# Side-chain replacements in a minibinder against an ABC transporter

The target was an ABC transporter from Actinomycetes.

Target sequence: MRVELKGLAHRFPGTDVLFENLDYTIEPGVTVAVCGPSGCGKSTLLLILAGWEKPYRGTVVRDGVKRIGWVFQNPYGVAERTALDHVAFPLLAKGMRRREAEPEALRAMDLFDLSYAADRRFSDLSGGEAQRLMLARAVCSRPDMLLVDEPTAQLGIPEPHIP

Starting binder: QNSIDDYFKKGFSSPLEKFYKAIKKGESLSESQKEFLIAIAESTKSPKIKAYILSIFGNSEDPELKYFYEIYIEDMNQ

Co-folded model of the target and the binder:
């Protein structure tokens, strides 16, 4: 699985170029985080990477990418459900028994050092804990490519720990 | 926060409308499309955007989307 960006550029009609001459190769098992201020074309780049928008210039080659996961900034989950429930939801929604889904969800939470909060309600999580929760949930669905939209200026080092 | 809500509206409204139209025509959504909608629902505090996503889920025959529909409806009723 590989995604190549070749000479990628985009702009909206009547506006400045949002980005140009973007050349990049996304290797297998890598999480891509798109960072920057509002209005810099982050959402457009994410949609182009997903294949749902056509770039103004250049190409995106997607080889072997079938399942795309998403994590957006400012998590807003189901307030009264536990952290563990949120990570397990994708598995449960696909028909997995809870007894099988919860251990898998806990393992995903461990990747982000969040298992200690498994029994907390979403409303009781800090913003950082909520962000890590959404990452754990996204990884639990086992995407081929994970698109993460976050402002790195307000967070520490981006996670390199995605499988 | 207000800029984040504007971000979702301006940046992602086109896919949302396309997916809604597909569901109304009886078409199924791909795994990536379903994951996108779920991720937005879990990242928006806008009642309008959440209600829009719920209408997509409520009009779908997909068991996965129905599962999330019931969870999100429960949350909205609280």
């Amino acid at each position: 699985m590989r995604v190549e960006l070749k000479g990628l550029a985009h702009r909206f009609p009547g506006t400045d170029v949002l980005f140009e001459n973007l050349d990049y190769t996304i290797e297998p098992g890598v999480t891509v985080a798109v960072c920057g201020p509002s209005g810099c074309g982050k959402s457009t780049l994410l949609l182009i990477l997903a294949g749902w928008e056509k770039p103004y210039r250049g190409t995106v080659v997607r080889d072997g990418v079938k399942r795309i996961g998403w994590v957006f900034q400012n998590p807003y989950g189901v307030a009264e459900r536990t952290a563990l429930d949120h990570v397990a939801f994708p598995l449960l929604a696909k028909g997995m028994r809870r007894r099988e889904a919860e251990p898998e969800a806990l393992r995903a939470m461990d990747l982000f050092d969040l298992s200690y909060a498994a029994d907390r309600r979403f409303s009781d999580l800090s913003g950082g804990e909520a962000q890590r929760l959404m990452l754990a949930r996204a990884v639990c669905s086992r995407p081929d490519m994970l698109l993460v939209d976050e402002p790195t200026a307000q967070l520490g080092i981006p996670e390199p720990h995605i499988p | 926060q207000n800029s984040i809500d504007d971000y979702f509206k301006k940046g992602f409204s086109s896919p949302l409308e396309k997916f809604y139209k597909a569901i109304k025509k009886g078409e199924s959504l791909s795994e990536s499309q379903k994951e996108f909608l779920i991720a937005i629902a879990e990242s928006t505090k806008s009642p309008k955007i959440k209600a829009y996503i719920l209408s997509i889920f409520g009009n779908s025959e997909d068991p996965e989307l129905k599962y999330f529909y019931e969870i999100y409806i429960e949350d909205m009723n609280q």

All structures and binding effects were computed, and none was checked by experiment.

## Trial 1: leucine in place of Phe8, glutamine in place of Glu42

Binder Phe8, in helix 1, rested on target Phe72. Binder Glu42, in helix 3, touched target Met134, formed a salt bridge with Arg137 and shared a backbone hydrogen bond with Tyr76. The predicted effect was negative. No reliable binding arrangement emerged, leaving each replacement's role unclear.

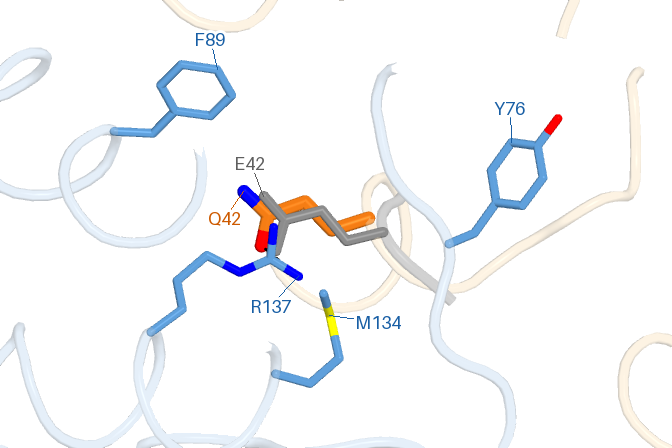
Glutamine (orange) in place of Glu42 (gray), with target Tyr76, Met134 and Arg137 (blue). In every panel, a dashed line is a polar contact in that particular model; a bond that most other predictions lack is treated as absent in the text.

## Trial 2: tyrosine in place of Phe12, glycine in place of Gln33, asparagine in place of Asp75

Binder Phe12, in helix 2, lay against target Ser43, Leu47 and Phe72, while binder Gln33 met target Trp52 and binder Asp75 met target Val78. The variant came out behind in the prediction. Its placement was uncertain, so contacts offered no explanation.

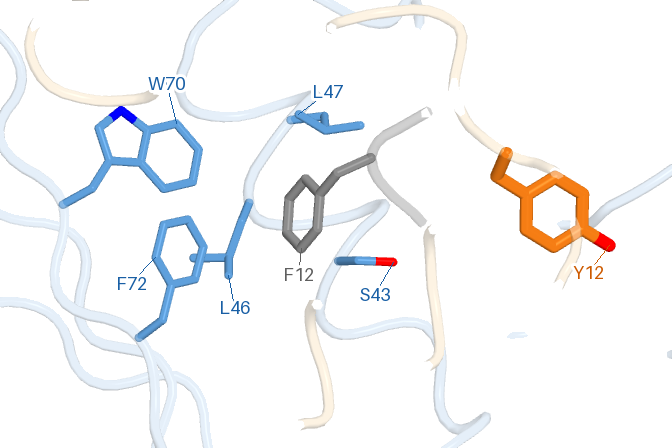
Tyrosine in place of Phe12, overlaid on the earlier pose, with target Ser43, Leu47 and Phe72.

## Trial 3: leucine in place of Gln33, valine in place of Ile40

In binder helix 3, Gln33 and Ile40 contacted target Trp52 and Phe72, respectively. The pair was expected to reduce affinity sharply, and yielded no dependable complex. The shorter valine may have covered Phe72 poorly, but was not tested alone.

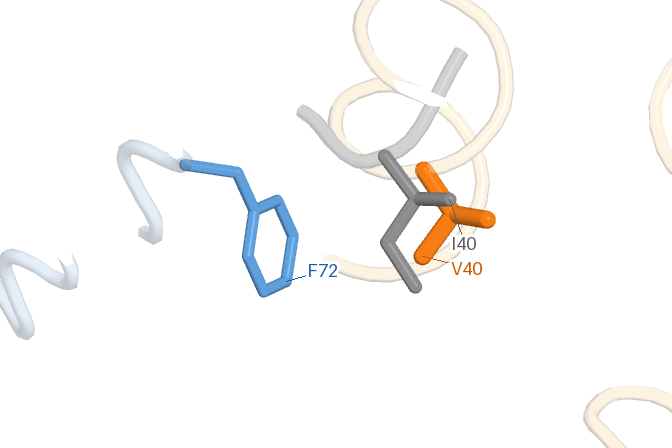
Valine in place of Ile40, with target Phe72.

## Trial 4: lysine in place of Glu42

This replacement reversed the charge of the binder residue paired with target Arg137. It was computed to be strongly unfavorable. The binder could not be placed reliably, plausibly because lysine and arginine repel each other.

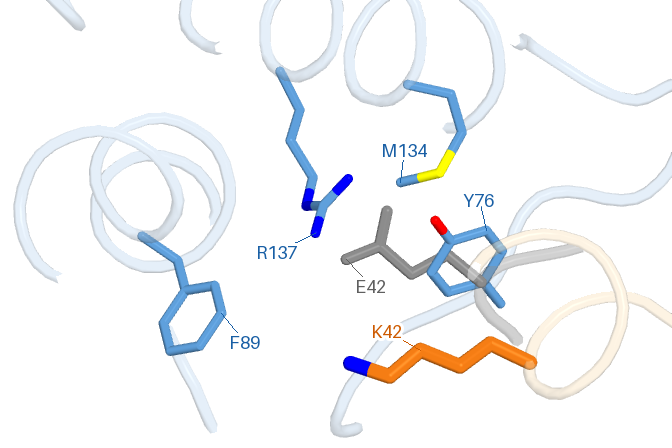
Lysine in place of Glu42, with target Tyr76, Met134 and Arg137.

## Trial 5: aspartate in place of Glu31, tyrosine in place of Phe68

Binder Glu31, in helix 3, formed a salt bridge with target Lys94. Binder Phe68, in helix 5, covered target Phe89 and Ala93. The variant came out ahead in the prediction and displaced the starting design as the current lead.

Asp31 paired with both Arg67 and Lys94 of the target, and Tyr68 kept the ring's contacts. Binder Tyr67 also reached target Phe89, although helix 1 lost some packing. The added charge pairing may have helped, but neither replacement was isolated.

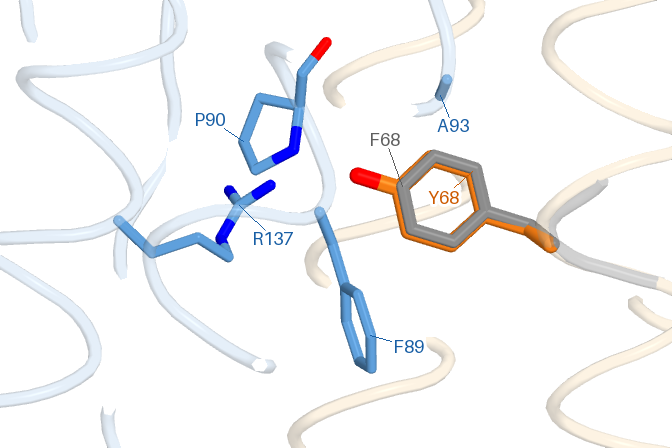
Tyrosine in place of Phe68, with target Phe89 and Ala93.

## Trial 6: tyrosine in place of Gln1

The binder's first residue only grazed target Asn74. Replacing it had a negative predicted effect. Tyr1 merely brushed target Glu150, and binder Lys45 lost its packing against target Tyr76. The large ring apparently found little surface to bury.

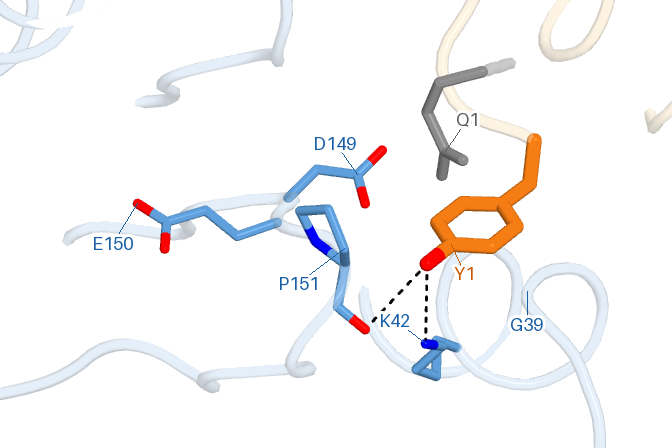
Tyrosine in place of Gln1, with the old binder overlaid on the new pose, near target Asp149 and Glu150.

## Trial 7: lysine in place of Phe12, glutamine in place of Ser32, methionine in place of Gln78

Binder Phe12 sat against target Leu47 and Phe72, binder Ser32 hydrogen-bonded to the target backbone at Lys66 and Ile68, and the binder's terminal Gln78 skimmed target Glu80. The combination fell far behind in the prediction, without a trustworthy arrangement. Burying a charge or crowding the serine's site could each have contributed.

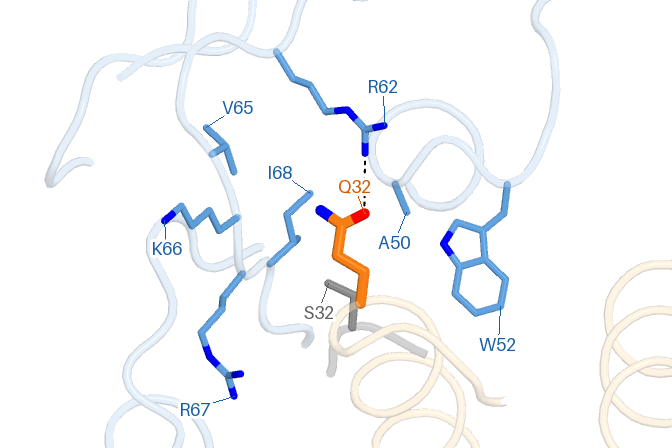
Glutamine in place of Ser32, with target Lys66, Arg67 and Ile68.

## Trial 8: tyrosine in place of Phe36, leucine in place of Tyr68, serine in place of Asp75

Binder Phe36, in helix 3, nestled among target Trp52, Trp70 and Phe72. Binder Tyr68 touched target Phe89 and Ala93, and binder Asp75 touched target Val78. A large loss of affinity was predicted, and the binding geometry was unresolved. A hydroxyl may suit the aromatic cluster poorly, though the other replacements could also be responsible.

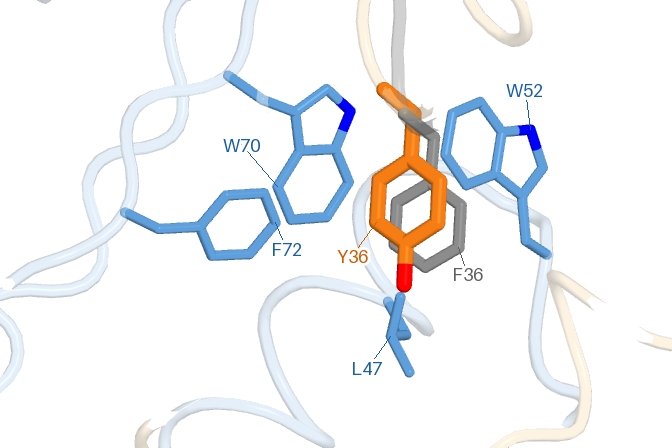
Tyrosine in place of Phe36, with target Trp52, Trp70 and Phe72.

## Trial 9: threonine in place of Phe12

This replacement removed the binder ring lying on target Ser43, Leu47 and Phe72. It was computed to be unfavorable. Thr12 made only glancing contact with the target's own Phe12. Although binder Tyr7 gained contacts with target Phe12 and Leu47, threonine was probably too small to cover this largely hydrophobic patch.

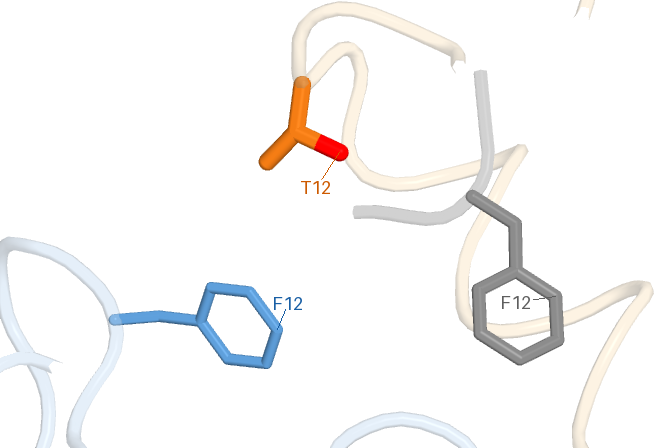
Threonine in place of binder Phe12, with the old binder overlaid on the new pose, beside target Phe12.

## Trial 10: glycine in place of Asp31, alanine in place of Glu35, leucine in place of Glu74

These binder acids formed salt bridges: Asp31 with target Arg67 and Lys94, Glu35 with target Arg137, and Glu74 with target Arg81. The replacements were expected to reduce affinity. Gly31 and Ala35 scarcely reached the target, and Leu74 made no lasting contact. The lost bridges likely outweighed a new one between binder Glu64 and target Arg67.

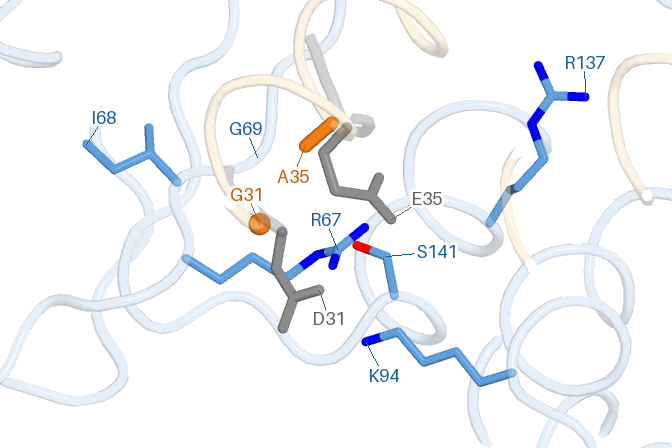
Glycine in place of Asp31 and alanine in place of Glu35, with target Arg67, Lys94 and Arg137.

## Trial 11: threonine in place of Ser3

Ser3, in binder helix 1, lightly touched target Gln73 and Asn74. The predicted effect was positive, and threonine joined the current lead. Thr3 only grazed Asn74, and binder Pro15 lost its packing on target Leu47, so the contacts did not explain the gain.

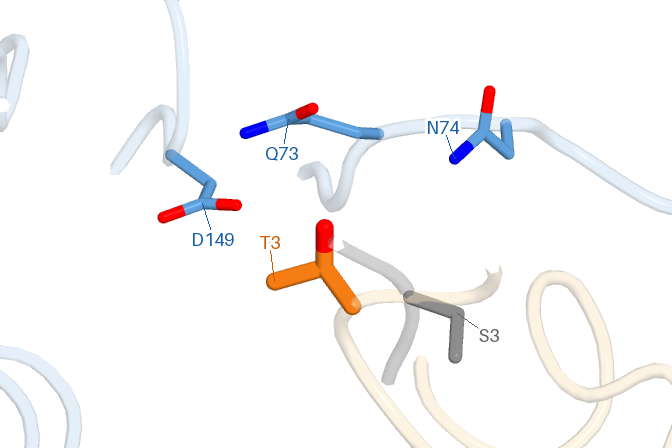
Threonine in place of Ser3, with target Gln73 and Asn74.

## Trial 12: phenylalanine in place of Tyr7, glutamine in place of Glu42

Binder Tyr7, in helix 1, lay on target Ser43, Leu46 and Phe72 and hydrogen-bonded to Asp149. Binder Glu42 still paired with target Arg137. The computed result was strongly unfavorable.

Phe7 lost Asp149, while Gln42 exchanged its salt bridge for a hydrogen bond and left target Met134. Binder Asp31 and Glu35 also lost their bridges to target Lys94 and Arg137, respectively. The cost may reflect these losses together.

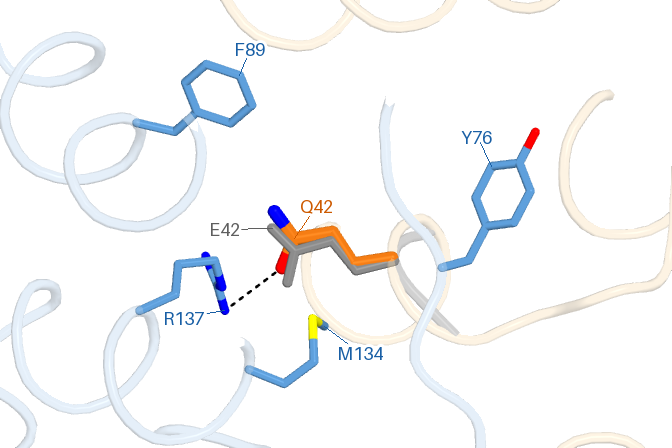
Glutamine in place of Glu42, with target Tyr76, Met134 and Arg137.

## Trial 13: glutamate in place of Gln33

In the current lead, Gln33 made only faint contact with target Trp52. The variant came out behind in the prediction. Glu33 did settle against the ring, but shielding a charge from water may have cost more than that contact returned.

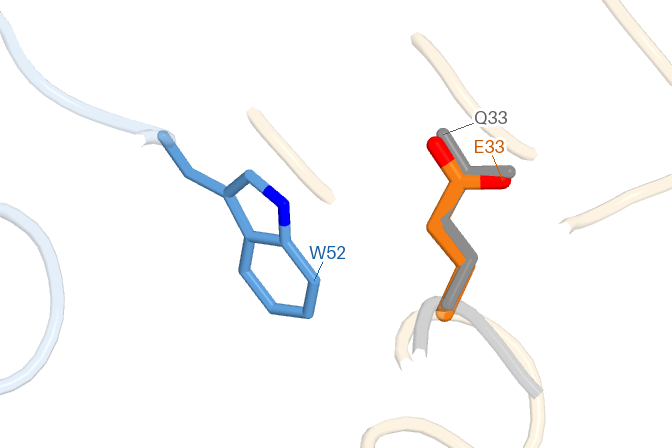
Glutamate in place of Gln33, with target Trp52.

## Trial 14: leucine in place of Thr3, glutamate in place of Pro63

Binder Thr3 brushed target Asn74, and Pro63, in binder helix 5, brushed target Ala93. The predicted effect was strongly negative. Leu3 stayed peripheral, Glu63 found no stable partner, and binder Tyr67 lost target Phe89. These modest changes did not explain so large a drop.

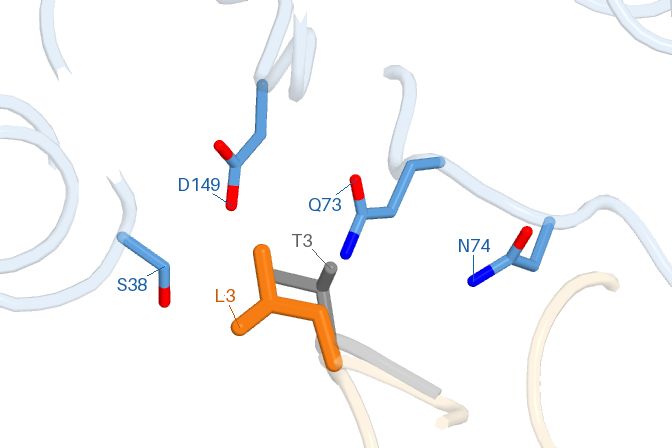
Leucine in place of Thr3, with target Gln73 and Asn74.

## Trial 15: valine in place of Ile23, asparagine in place of Glu35, serine in place of Glu42

Ile23, in binder helix 2, had no persistent target contact, whereas binder Glu35 and Glu42 both formed salt bridges with target Arg137. The combination was expected to enhance affinity and became the current lead.

Val23 remained outside the interface, and Asn35 hydrogen-bonded to the backbone of target Ile68. Ser42 kept target Tyr76 and Met134 and hydrogen-bonded to Arg137. Short, neutral polar groups apparently could stand in for the salt bridges, though no single replacement could be credited.

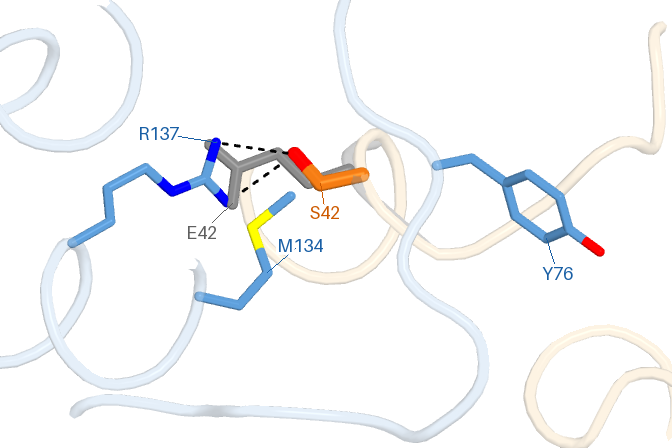
Serine in place of Glu42, with target Tyr76, Met134 and Arg137.

## Trial 16: serine in place of Asp31, arginine in place of Lys34

Binder Asp31 bridged target Arg67 and Lys94, while binder Lys34 held a like charge near Lys94. The pair was computed to be unfavorable. Arg34 made no consistent contact, Ser31 touched Arg67 without either bridge, and binder Glu64 lost its bridge to Lys94. The lost attraction probably exceeded any relief from repulsion.

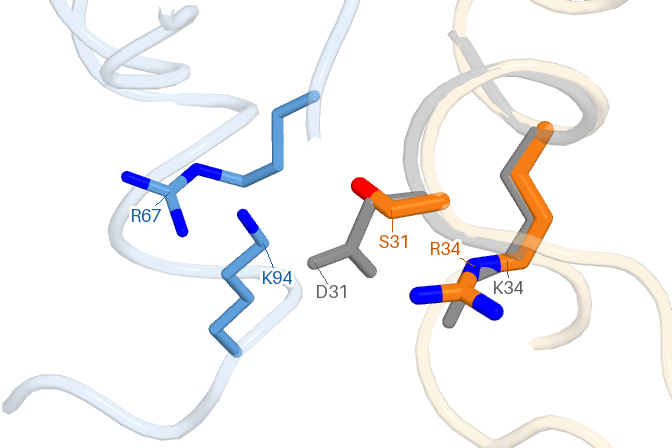
Serine in place of Asp31 and arginine in place of Lys34, with target Arg67 and Lys94.

## The final design and what the predictions favor

The best design came from trial 15 and stood far ahead of the start in the prediction. It carried Thr3, Val23, Asp31, Asn35, Ser42 and Tyr68, and its interface was modeled with confidence.

Final binder: QNTIDDYFKKGFSSPLEKFYKAVKKGESLSDSQKNFLIAIASSTKSPKIKAYILSIFGNSEDPELKYYYEIYIEDMNQ

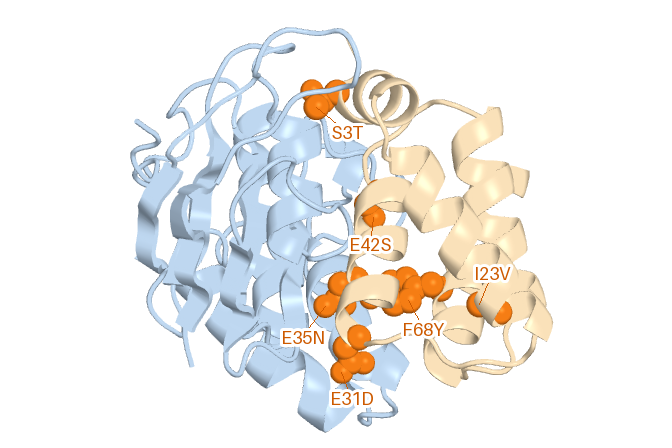
The final complex, with the target pale blue, the binder pale orange and the replaced side chains as orange spheres.

The predictions favor a hydrophobic center, with binder Phe12, Phe19, Phe36, Ala39 and Ile40 covering target Leu47, Trp52, Trp70 and Phe72. Binder Tyr67, Tyr68 and Ile71 cover a second patch around target Phe89, and binder Tyr7 offers both a ring for packing and a hydroxyl for target Asp149.

Among the binder's polar positions, the favored combination has an acid at 31, facing target Arg67 and Lys94, and short hydrogen-bonding side chains at 35 and 42. These preferences rest on grouped replacements. Predictions for single replacements argue against a positive charge at binder position 42, a small polar residue at 12, an acid at 33 and tyrosine at 1.